# Exploring side-chain swaps in a minibinder for a CheW-like protein

The target is a bacterial CheW-like domain-containing protein.

Target sequence: MEEREGRTEEKISQVVCFMFADEQYAVDITSVKEVIHARKITPVPQMPDFTLGVINIRGNIIPVFDLRKKFGLEEKAFDNETKMIVVDVDEAQICFVVDEILDNVKIPASSVAPAPSVKMRIKRECIKGIGKLEDRMIIILDLRRLNESILEDIKALSFKE

Starting minibinder sequence: SELTRKQMKKLRKELKDYLEKVKNKKRLSNEDVQEVVSILNSYGPRYQMMGMIVLLLGSAKRIRKFVREIIAFLDRKLQ

Here is the predicted structure of the unmutated complex.
């Protein structure tokens, strides 16, 4: 056995953890632009129900999504723990609502398992991996795939007769 | 909810003018993106939906491609 595993520079992902429907989710910290308290959202008519509308942050119009609605997860009413996370995805900015922000977590690559092929509440293609740390199971979202999934849903509706 | 032929022709022209303005840009500024979103938002819910798509695309290349798709959609409606 070579000494490499004790001195190997293991890749570590730093993520921002948050809650949906009593489960822990996370996104890569490098994608997070800011976290803000829930604020009034300007609705856009005739959008899918998971599209809450837009917010204006310092002159930037940013779309806001409810991922609980998109994935059919349990919803709770907005309260004082509700936060909005603004993320950068491929030169776009999107925002989504979360039930609660937890913490920032460093997750070694050895602690990340692939998403199982069966019975995930979130579409498996939108999951980068499952972080398993001590007593925590953290579903790490793939923001690029999530953004494409949202785009596909909205684009299909916009050209429909 | 549908546009009149006059409205469709006006929107088509505005989108073509927009494409010419941004044809050689490697990146779109926030102002460039807001310009096309504002154009679309003025034409009712279908086009407001398309404005949302522009916000999600982000890249100049993808936005120009999508605007061309909107123009093609309008051309089909005007036949």
């Amino acid at each position: 056995m070579e000494e490499r595993e004790g001195r190997t520079e293991e890749k570590i992902s730093q993520v921002v953890c948050f809650m949906f429907a009593d489960e822990q989710y996370a996104v890569d910290i490098t994608s997070v632009k800011e976290v803000i308290h829930a604020r009034k959202i300007t609705p856009v008519p005739q959008m899918p129900d998971f599209t809450l509308g837009v917010i204006n942050i310092r002159g930037n119009i940013i779309p806001v999504f409810d991922l609980r609605k998109k994935f059919g997860l349990e919803e709770k009413a907005f309260d004082n723990e509700t936060k909005m996370i603004v993320v950068d995805v491929d030169e776009a900015q999107i925002c989504f609502v979360v039930d609660e922000i937890l913490d920032n977590v460093k997750i070694p690559a050895s602690s990340v398992a692939p998403a199982p092929s069966v019975k995930m509440r979130i579409k498996r293609e939108c999951i980068k991996g499952i972080g398993k740390l001590e007593d925590r199971m953290i579903i790490i979202l793939d923001l690029r795939r999530l953004n494409e999934s949202i785009l596909e849903d909205i684009k299909a509706l916009s050209f429909k007769e | 909810s549908e546009l009149t032929r006059k409205q469709m022709k006006k929107l088509r022209k505005e989108l073509k003018d927009y494409l010419e303005k941004v044809k050689n840009k490697k990146r779109l500024s926030n102002e460039d993106v807001q310009e096309v979103v504002s154009i679309l938002n003025s034409y009712g819910p279908r086009y407001q939906m398309m404005g949302m798509i522009v916000l999600l695309l982000g890249s100049a290349k993808r936005i120009r491609k999508f605007v061309r798709e909107i123009i093609a959609f309008l051309d089909r409606k005007l036949q």

Every structure and every change in binding described here is a computed prediction, not a measurement.

## Arg46→Leu + Ile70→Ser

Problem: Binder Arg46, in helix 3, hydrogen-bonds to the backbone of target Ser158 and Lys160. Ile70, in binder helix 4, grazes target Phe159. Tell me if Arg46→Leu + Ile70→Ser compromises predicted binding.

Solution: Yes, predicted binding is compromised, and the starting design remains the incumbent. Neither new residue holds a contact, and binder Met49 and Met50 lose some packing. Leucine's side chain cannot donate hydrogen bonds, which may loosen the hold on the target's C-terminal end.

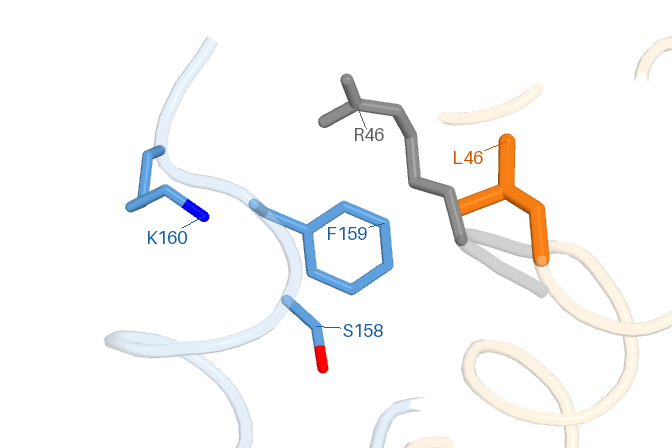
Arg46→Leu, with the old side chain gray, the new one orange, and target Ser158, Phe159 and Lys160 blue. These views use one predicted model apiece and draw its polar contacts as dashes; the text counts only contacts that most of the models share.

## Gln34→Tyr + Met52→Phe

Problem: Binder Gln34, in helix 2, hydrogen-bonds to the backbone of target Gly59. Met52, in binder helix 3, rests against target Val44, Met47 and Pro63. Does Gln34→Tyr + Met52→Phe make this a weaker binder in the model?

Solution: No, a stronger one is predicted, and this candidate becomes the incumbent. Tyr34 lies against target Asn60 and Ile61, hydrogen-bonding to the latter's backbone. Phe52 keeps methionine's partners and adds target Thr51, Gly53, Val54, Phe65 and Ile154. Its ring probably fills this largely nonpolar pocket better, though either swap could supply the gain.

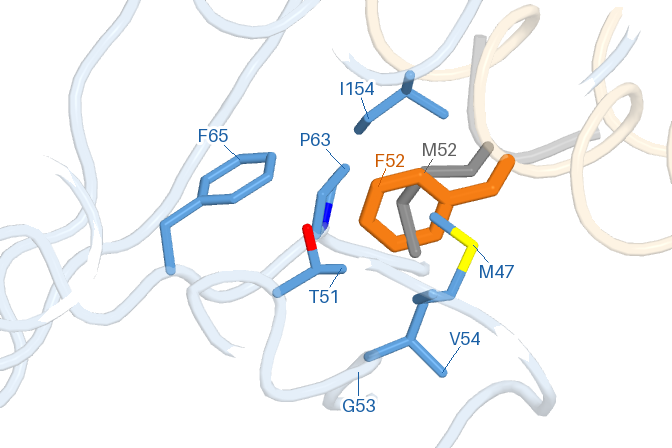
Met52→Phe among target Met47, Thr51, Gly53, Val54, Pro63, Phe65 and Ile154.

## Met50→Trp + Leu56→Pro

Problem: In binder helix 3, Met50 touches target Ser158 and Phe159. Binder Leu56 meets target Pro63, Phe65 and Leu151, and its backbone hydrogen-bonds to Asn147. Met50→Trp + Leu56→Pro: keep or toss, binding-wise?

Solution: Toss; predicted binding worsens sharply. Trp50 keeps its partners and adds a hydrogen bond to target Ser158, but Pro56 loses target Pro63 and Phe65. Proline probably distorts the helix while covering less nonpolar surface.

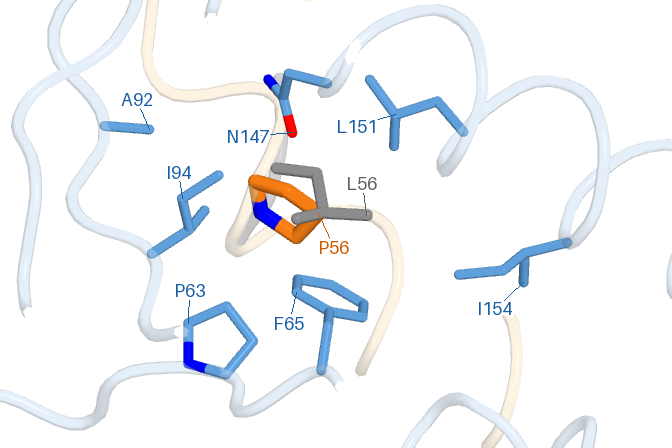
Leu56→Pro near target Pro63, Phe65, Asn147 and Leu151.

## Pro45→Arg + Ile70→Gln

Problem: Binder Pro45, in helix 3, leans on target Gln46, while binder Ile70 skims target Phe159. Does Pro45→Arg + Ile70→Gln weaken predicted binding?

Solution: Yes, the predicted loss is large. Arg45 retains target Gln46 and forms a salt bridge with Glu161, while Gln70 finds no steady partner. Binder Arg46 loses its bond to target Lys160, and binder Gln48 and Met50 lose packing. The new charge pair may come at the expense of its neighbours' fit.

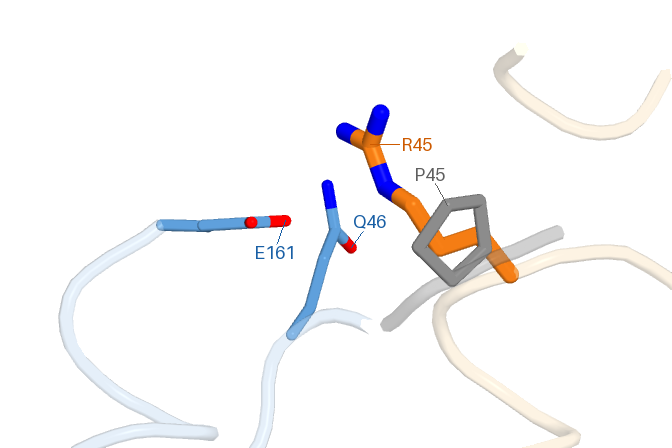
Pro45→Arg with target Gln46 and Glu161.

## Asn30→Thr + Leu57→Phe

Problem: Binder Asn30, in helix 2, hydrogen-bonds to target Asn60, and binder Leu57, in helix 3, touches target Leu151. Would the Asn30→Thr + Leu57→Phe variant hurt the binder's grip?

Solution: Yes, it is expected to weaken binding greatly. Thr30 has no lasting contact, binder Tyr34 also loses target Asn60, and Phe57 still reaches only target Leu151. The missing hydrogen bond, the added bulk or both could be responsible.

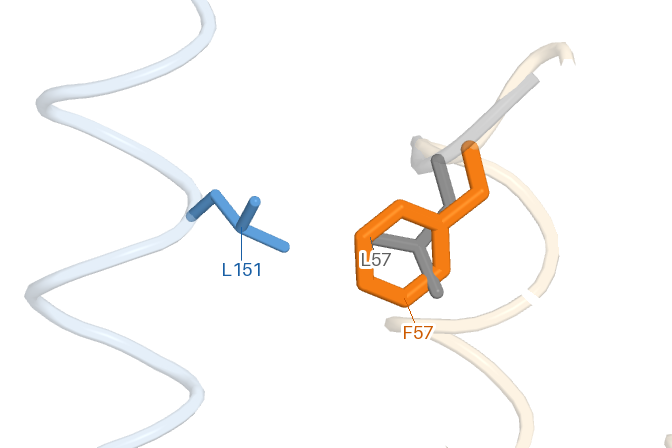
Leu57→Phe beside target Leu151.

## Arg27→Glu + Leu56→Phe

Problem: Arg27, in a binder loop, forms a salt bridge with target Glu91. Binder Leu56 engages target Pro63, Phe65, Asn147 and Leu151. Tell me if Arg27→Glu + Leu56→Phe compromises modelled binding.

Solution: Yes, modelled binding suffers. The charge reversal removes the salt bridge, and Phe56 retains only target Pro63, losing even the backbone hydrogen bond. Taken with the proline candidate, this suggests a site suited to leucine's size and shape.

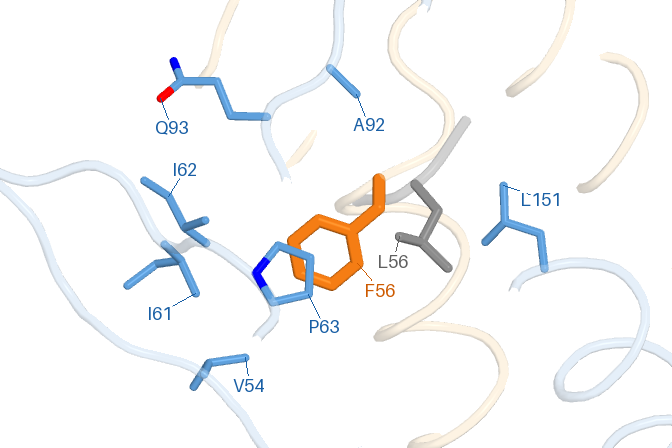
Leu56→Phe amid target Val54, Ile61, Pro63, Ala92 and Leu151.

## Tyr34→Thr + Arg46→Leu

Problem: Binder Tyr34 covers target Asn60 and Ile61 and bonds to the Ile61 backbone. Binder Arg46 bonds to the backbone of target Ser158 and Lys160. Does Tyr34→Thr + Arg46→Leu make this a weaker binder in the model?

Solution: Yes, a much weaker one is predicted. Thr34 still touches target Ile61 but loses the hydrogen bond, and Leu46 again holds nothing steadily. Giving up bonds to the target's backbone in separate patches probably outweighs the new packing by binder Asn30 and Leu55.

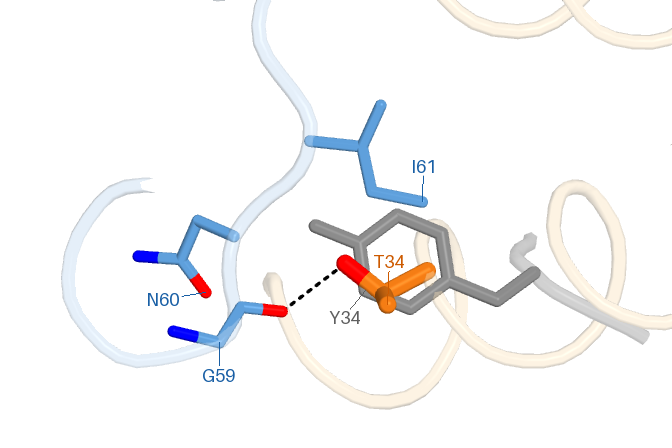
Tyr34→Thr next to target Gly59, Asn60 and Ile61.

## Phe52→Leu + Phe66→Asn

Problem: Binder Phe52 occupies the pocket around target Pro63, and Phe66, in binder helix 4, lies against target Lys155 and Phe159. Phe52→Leu + Phe66→Asn: keep or toss, binding-wise?

Solution: Toss; computed binding worsens. Leu52 no longer reaches target Val44, Gly53, Val54 or Phe65, and Asn66 only brushes the old ring's partners. Both swaps shed nonpolar contact, which a new salt bridge from binder Arg76 to target Glu161 apparently cannot offset.

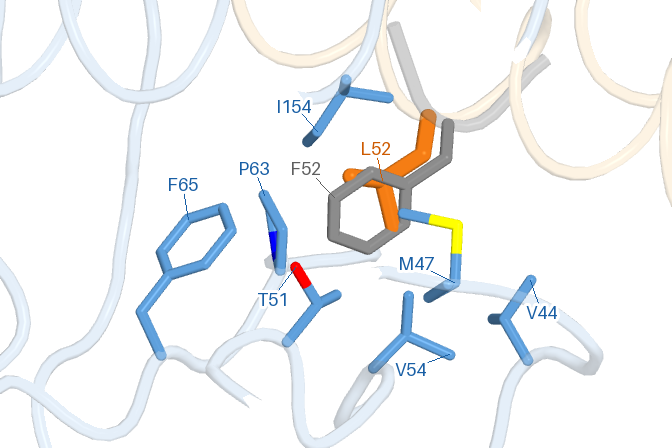
Phe52→Leu among target Val44, Met47, Thr51, Val54, Pro63, Phe65 and Ile154.

## Ile53→Phe + Lys77→Ser

Problem: Ile53, in binder helix 3, sits against Leu151, Ile154 and Lys155 on a target helix. Lys77, in binder helix 4, just reaches target Glu161. Does Ile53→Phe + Lys77→Ser weaken predicted binding?

Solution: Yes, predicted binding drops steeply. Phe53 keeps the same partners, Ser77 has none, and binder Phe66 loses target Lys155. The larger ring may crowd the space between the helices, and losing a positive charge near target Glu161 may add to the cost.

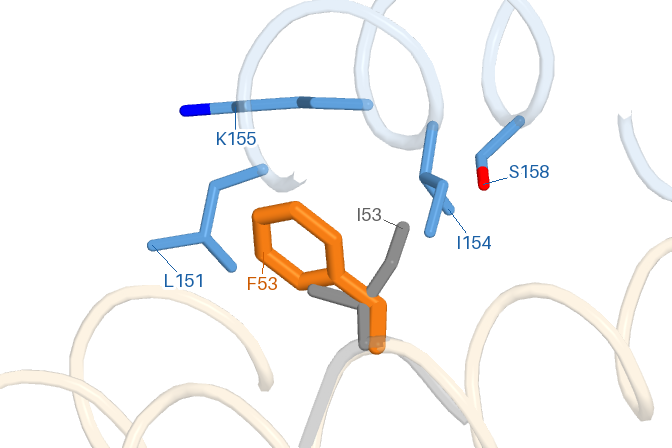
Ile53→Phe facing target Leu151, Ile154, Lys155 and Ser158.

## Phe66→Asn + Lys77→Glu

Problem: Binder Phe66 rests on target Lys155 and Phe159, while binder Lys77 lightly contacts target Glu161. Would the Phe66→Asn + Lys77→Glu variant hurt the binder's grip?

Solution: Yes, binding is predicted to be far weaker. Neither replacement keeps a contact, and binder Arg46 and Met50 both let go of target Ser158. Asparagine again seems a poor cover for target Phe159, and binder Glu77 may repel target Glu161.

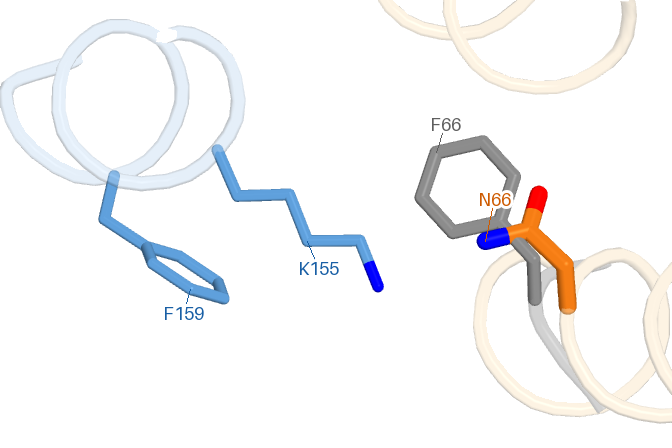
Phe66→Asn with target Lys155 and Phe159.

## Arg46→Met + Glu69→Ala

Problem: Binder Arg46 hydrogen-bonds to the backbone of target Ser158 and Lys160. Glu69, in binder helix 4, forms a salt bridge with target Lys155. Tell me if Arg46→Met + Glu69→Ala compromises predicted binding.

Solution: Yes, predicted binding is severely compromised. The candidate cannot be placed reliably on the target, so its contacts are unknown. Neither new side chain can reproduce the old polar interactions, which may help to position the binder.

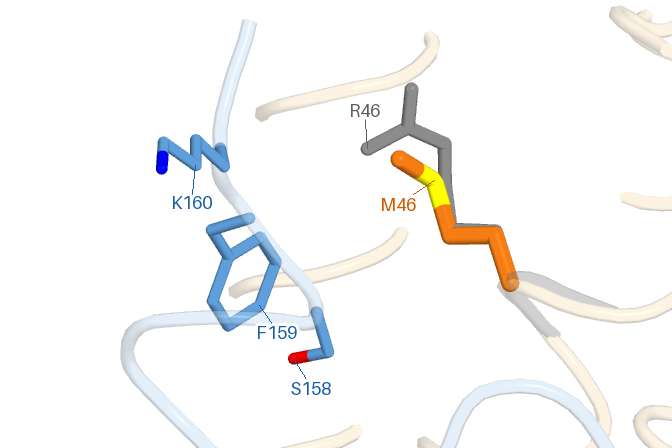
Arg46→Met, laid onto the incumbent's pose, with target Ser158, Phe159 and Lys160.

## Arg27→Val + Phe66→Met

Problem: Binder Arg27 pairs with target Glu91, and binder Phe66 contacts target Lys155 and Phe159. Does Arg27→Val + Phe66→Met make this a weaker binder in the model?

Solution: No, predicted binding is about unchanged, and the incumbent stays. Val27 gives up the salt bridge, while Met66 keeps both of the ring's partners. The bridge therefore seems dispensable, and a flexible nonpolar chain appears adequate at position 66.

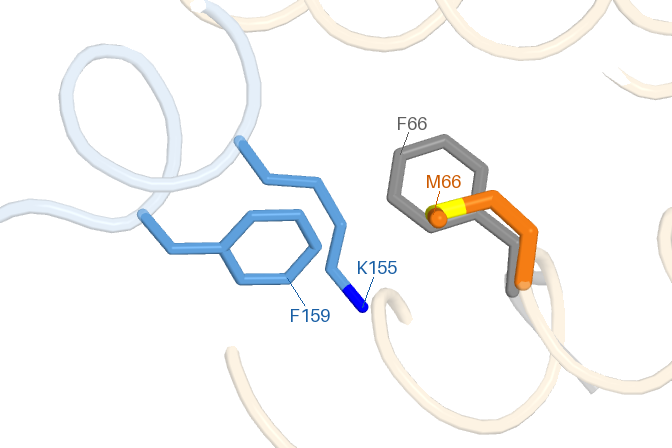
Phe66→Met beside target Lys155 and Phe159.

## Tyr34→His + Ile53→Val

Problem: Binder Tyr34 engages target Asn60 and Ile61, while binder Ile53 meets target Leu151, Ile154 and Lys155. Tyr34→His + Ile53→Val: keep or toss, binding-wise?

Solution: Either. Computed binding is essentially unaffected, so the incumbent carries on. Both replacements preserve the old contacts, including the hydrogen bond to the backbone of target Ile61. Likeness probably explains this: histidine is another polar ring, and valine branches near the backbone as isoleucine does.

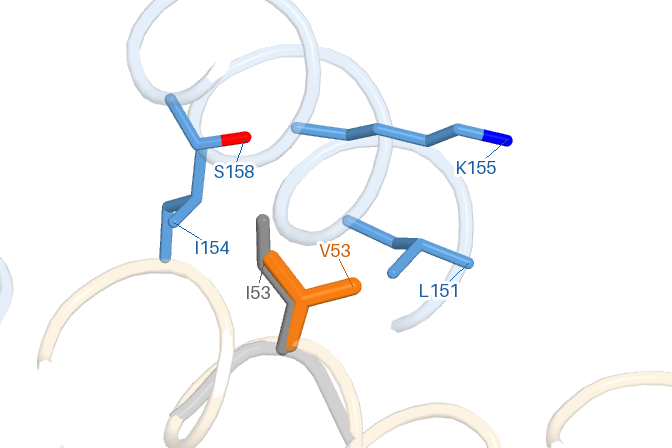
Ile53→Val facing target Leu151, Ile154, Lys155 and Ser158.

## Ile53→Leu + Glu69→Pro

Problem: Binder Ile53 nestles against target Leu151, Ile154 and Lys155, and binder Glu69 pairs with that same lysine. Does Ile53→Leu + Glu69→Pro weaken modelled binding?

Solution: Yes, the modelled loss is large. Leu53 keeps its partners, but Pro69 loses the salt bridge and merely grazes target Phe159. Proline may also disrupt binder helix 4, although a cost from leucine's different branching cannot be excluded.

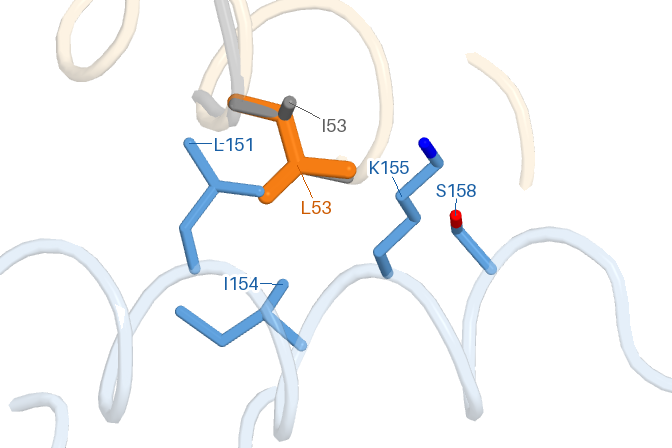
Ile53→Leu near target Leu151, Ile154, Lys155 and Ser158.

## Phe52→Tyr + Ile53→Asn

Problem: Binder Phe52 fills the pocket around target Met47 and Pro63, and its neighbour Ile53 covers target Leu151, Ile154 and Lys155. Would the Phe52→Tyr + Ile53→Asn variant hurt the binder's grip?

Solution: Yes, it is expected to weaken binding greatly. Both residues keep their partners, Tyr52 adds hydrogen bonds to the backbone of target Gly53 and Val64, and Asn53 adds one to target Ser158. Burying polar groups strips them of water, a cost these bonds probably fail to repay in such nonpolar surroundings.

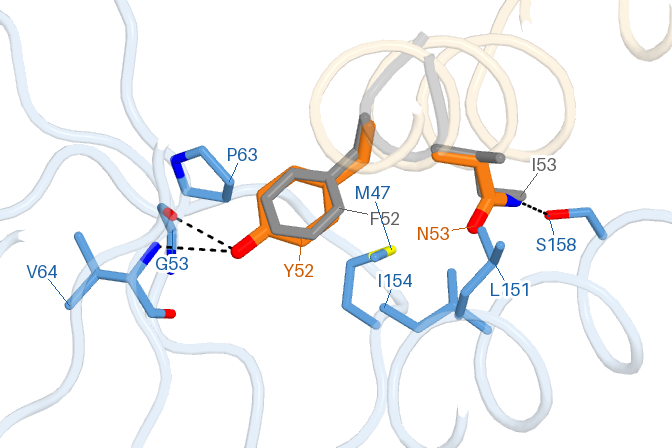
Phe52→Tyr + Ile53→Asn with target Met47, Gly53, Pro63, Val64, Leu151, Ile154 and Ser158.

## Phe66→His + Ile70→Val

Problem: Binder Phe66 lies against target Lys155 and Phe159, while binder Ile70 only skims the latter. Tell me if Phe66→His + Ile70→Val compromises predicted binding.

Solution: It doesn't; predicted binding strengthens, and this candidate becomes the incumbent. His66 keeps only target Phe159, which binder Val70 and Glu69 now also press against. Binder Arg76 gains a salt bridge to target Glu161, though some packing elsewhere is lost. The smaller side chains may let helix 4 settle around the target's ring, but neither swap is tested alone.

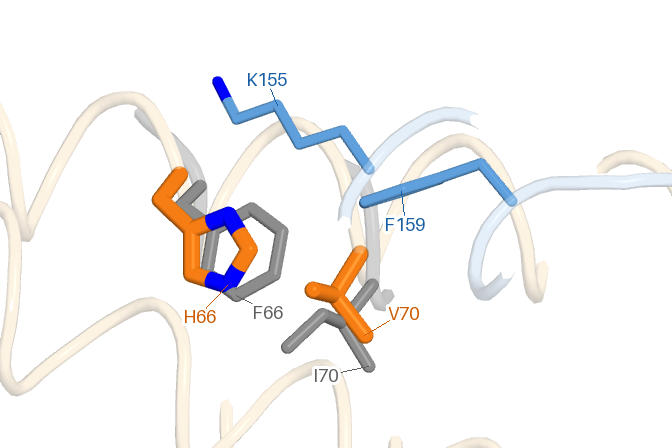
Phe66→His + Ile70→Val with target Lys155 and Phe159.

## Phe52→Val + Leu55→Phe

Problem: Binder Phe52 touches target Val44, Met47, Thr51, Val54, Pro63, Phe65 and Ile154. Binder Leu55, a turn along helix 3, also meets target Pro63. Does Phe52→Val + Leu55→Phe make this a weaker binder in the model?

Solution: Yes, a weaker one is predicted, and the incumbent stands. Val52 reaches only target Val44 and Met47. Phe55 keeps target Pro63 and adds Ile61, but extra bulk nearby probably cannot make up for an underfilled pocket.

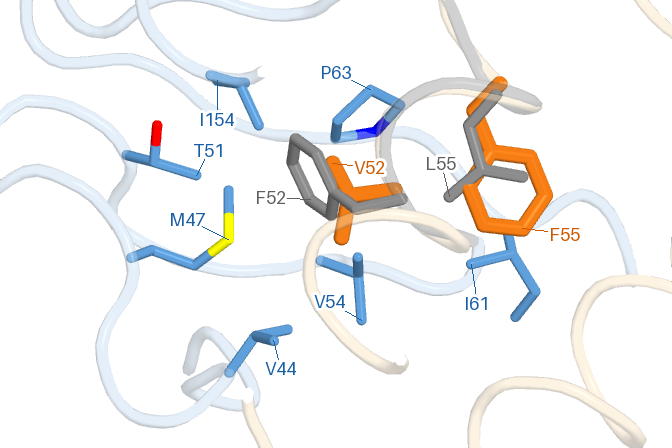
Phe52→Val + Leu55→Phe among target Val44, Met47, Thr51, Val54, Ile61, Pro63 and Ile154.

## The resulting design and what the target wants

The best design carries Gln34→Tyr + Met52→Phe + Phe66→His + Ile70→Val and is predicted to bind far better than the start.

Final sequence: SELTRKQMKKLRKELKDYLEKVKNKKRLSNEDVYEVVSILNSYGPRYQMMGFIVLLLGSAKRIRKHVREVIAFLDRKLQ

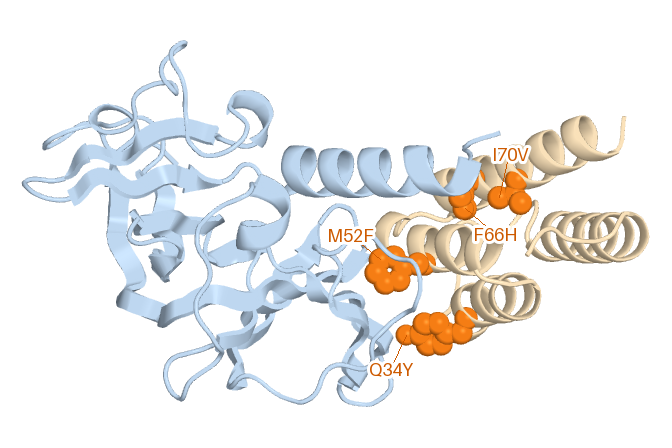
The whole final complex, with the target pale blue, the binder pale orange and the side chains that differ from the start as orange spheres.

The predictions favor a closely fitted nonpolar face on binder helix 3, though the paired swaps make each position's role an inference. Phenylalanine suits position 52, in the pocket lined by target Met47, Val54, Pro63, Phe65 and Ile154. Isoleucine or valine suits position 53, and leucine suits 56.

Around that core, they favor a hydrogen-bonding ring, tyrosine or histidine, at binder position 34 for the backbone of target Ile61. They also favor keeping binder Asn30 for target Asn60, binder Arg46 for the backbone of target Ser158 and Lys160, and binder Glu69 for target Lys155. On helix 4, binder His66 with Val70 is the best pairing tried against target Phe159, while the salt bridge from binder Arg27 appears optional.

The predictions disfavor prolines introduced into the contact helices, smaller side chains at binder position 52, phenylalanine at 53, 56 or 57, asparagine at 66, serine or glutamine at 70, and added negative charge near target Glu161. They also disfavor making positions 52 and 53 polar together, even when that adds hydrogen bonds.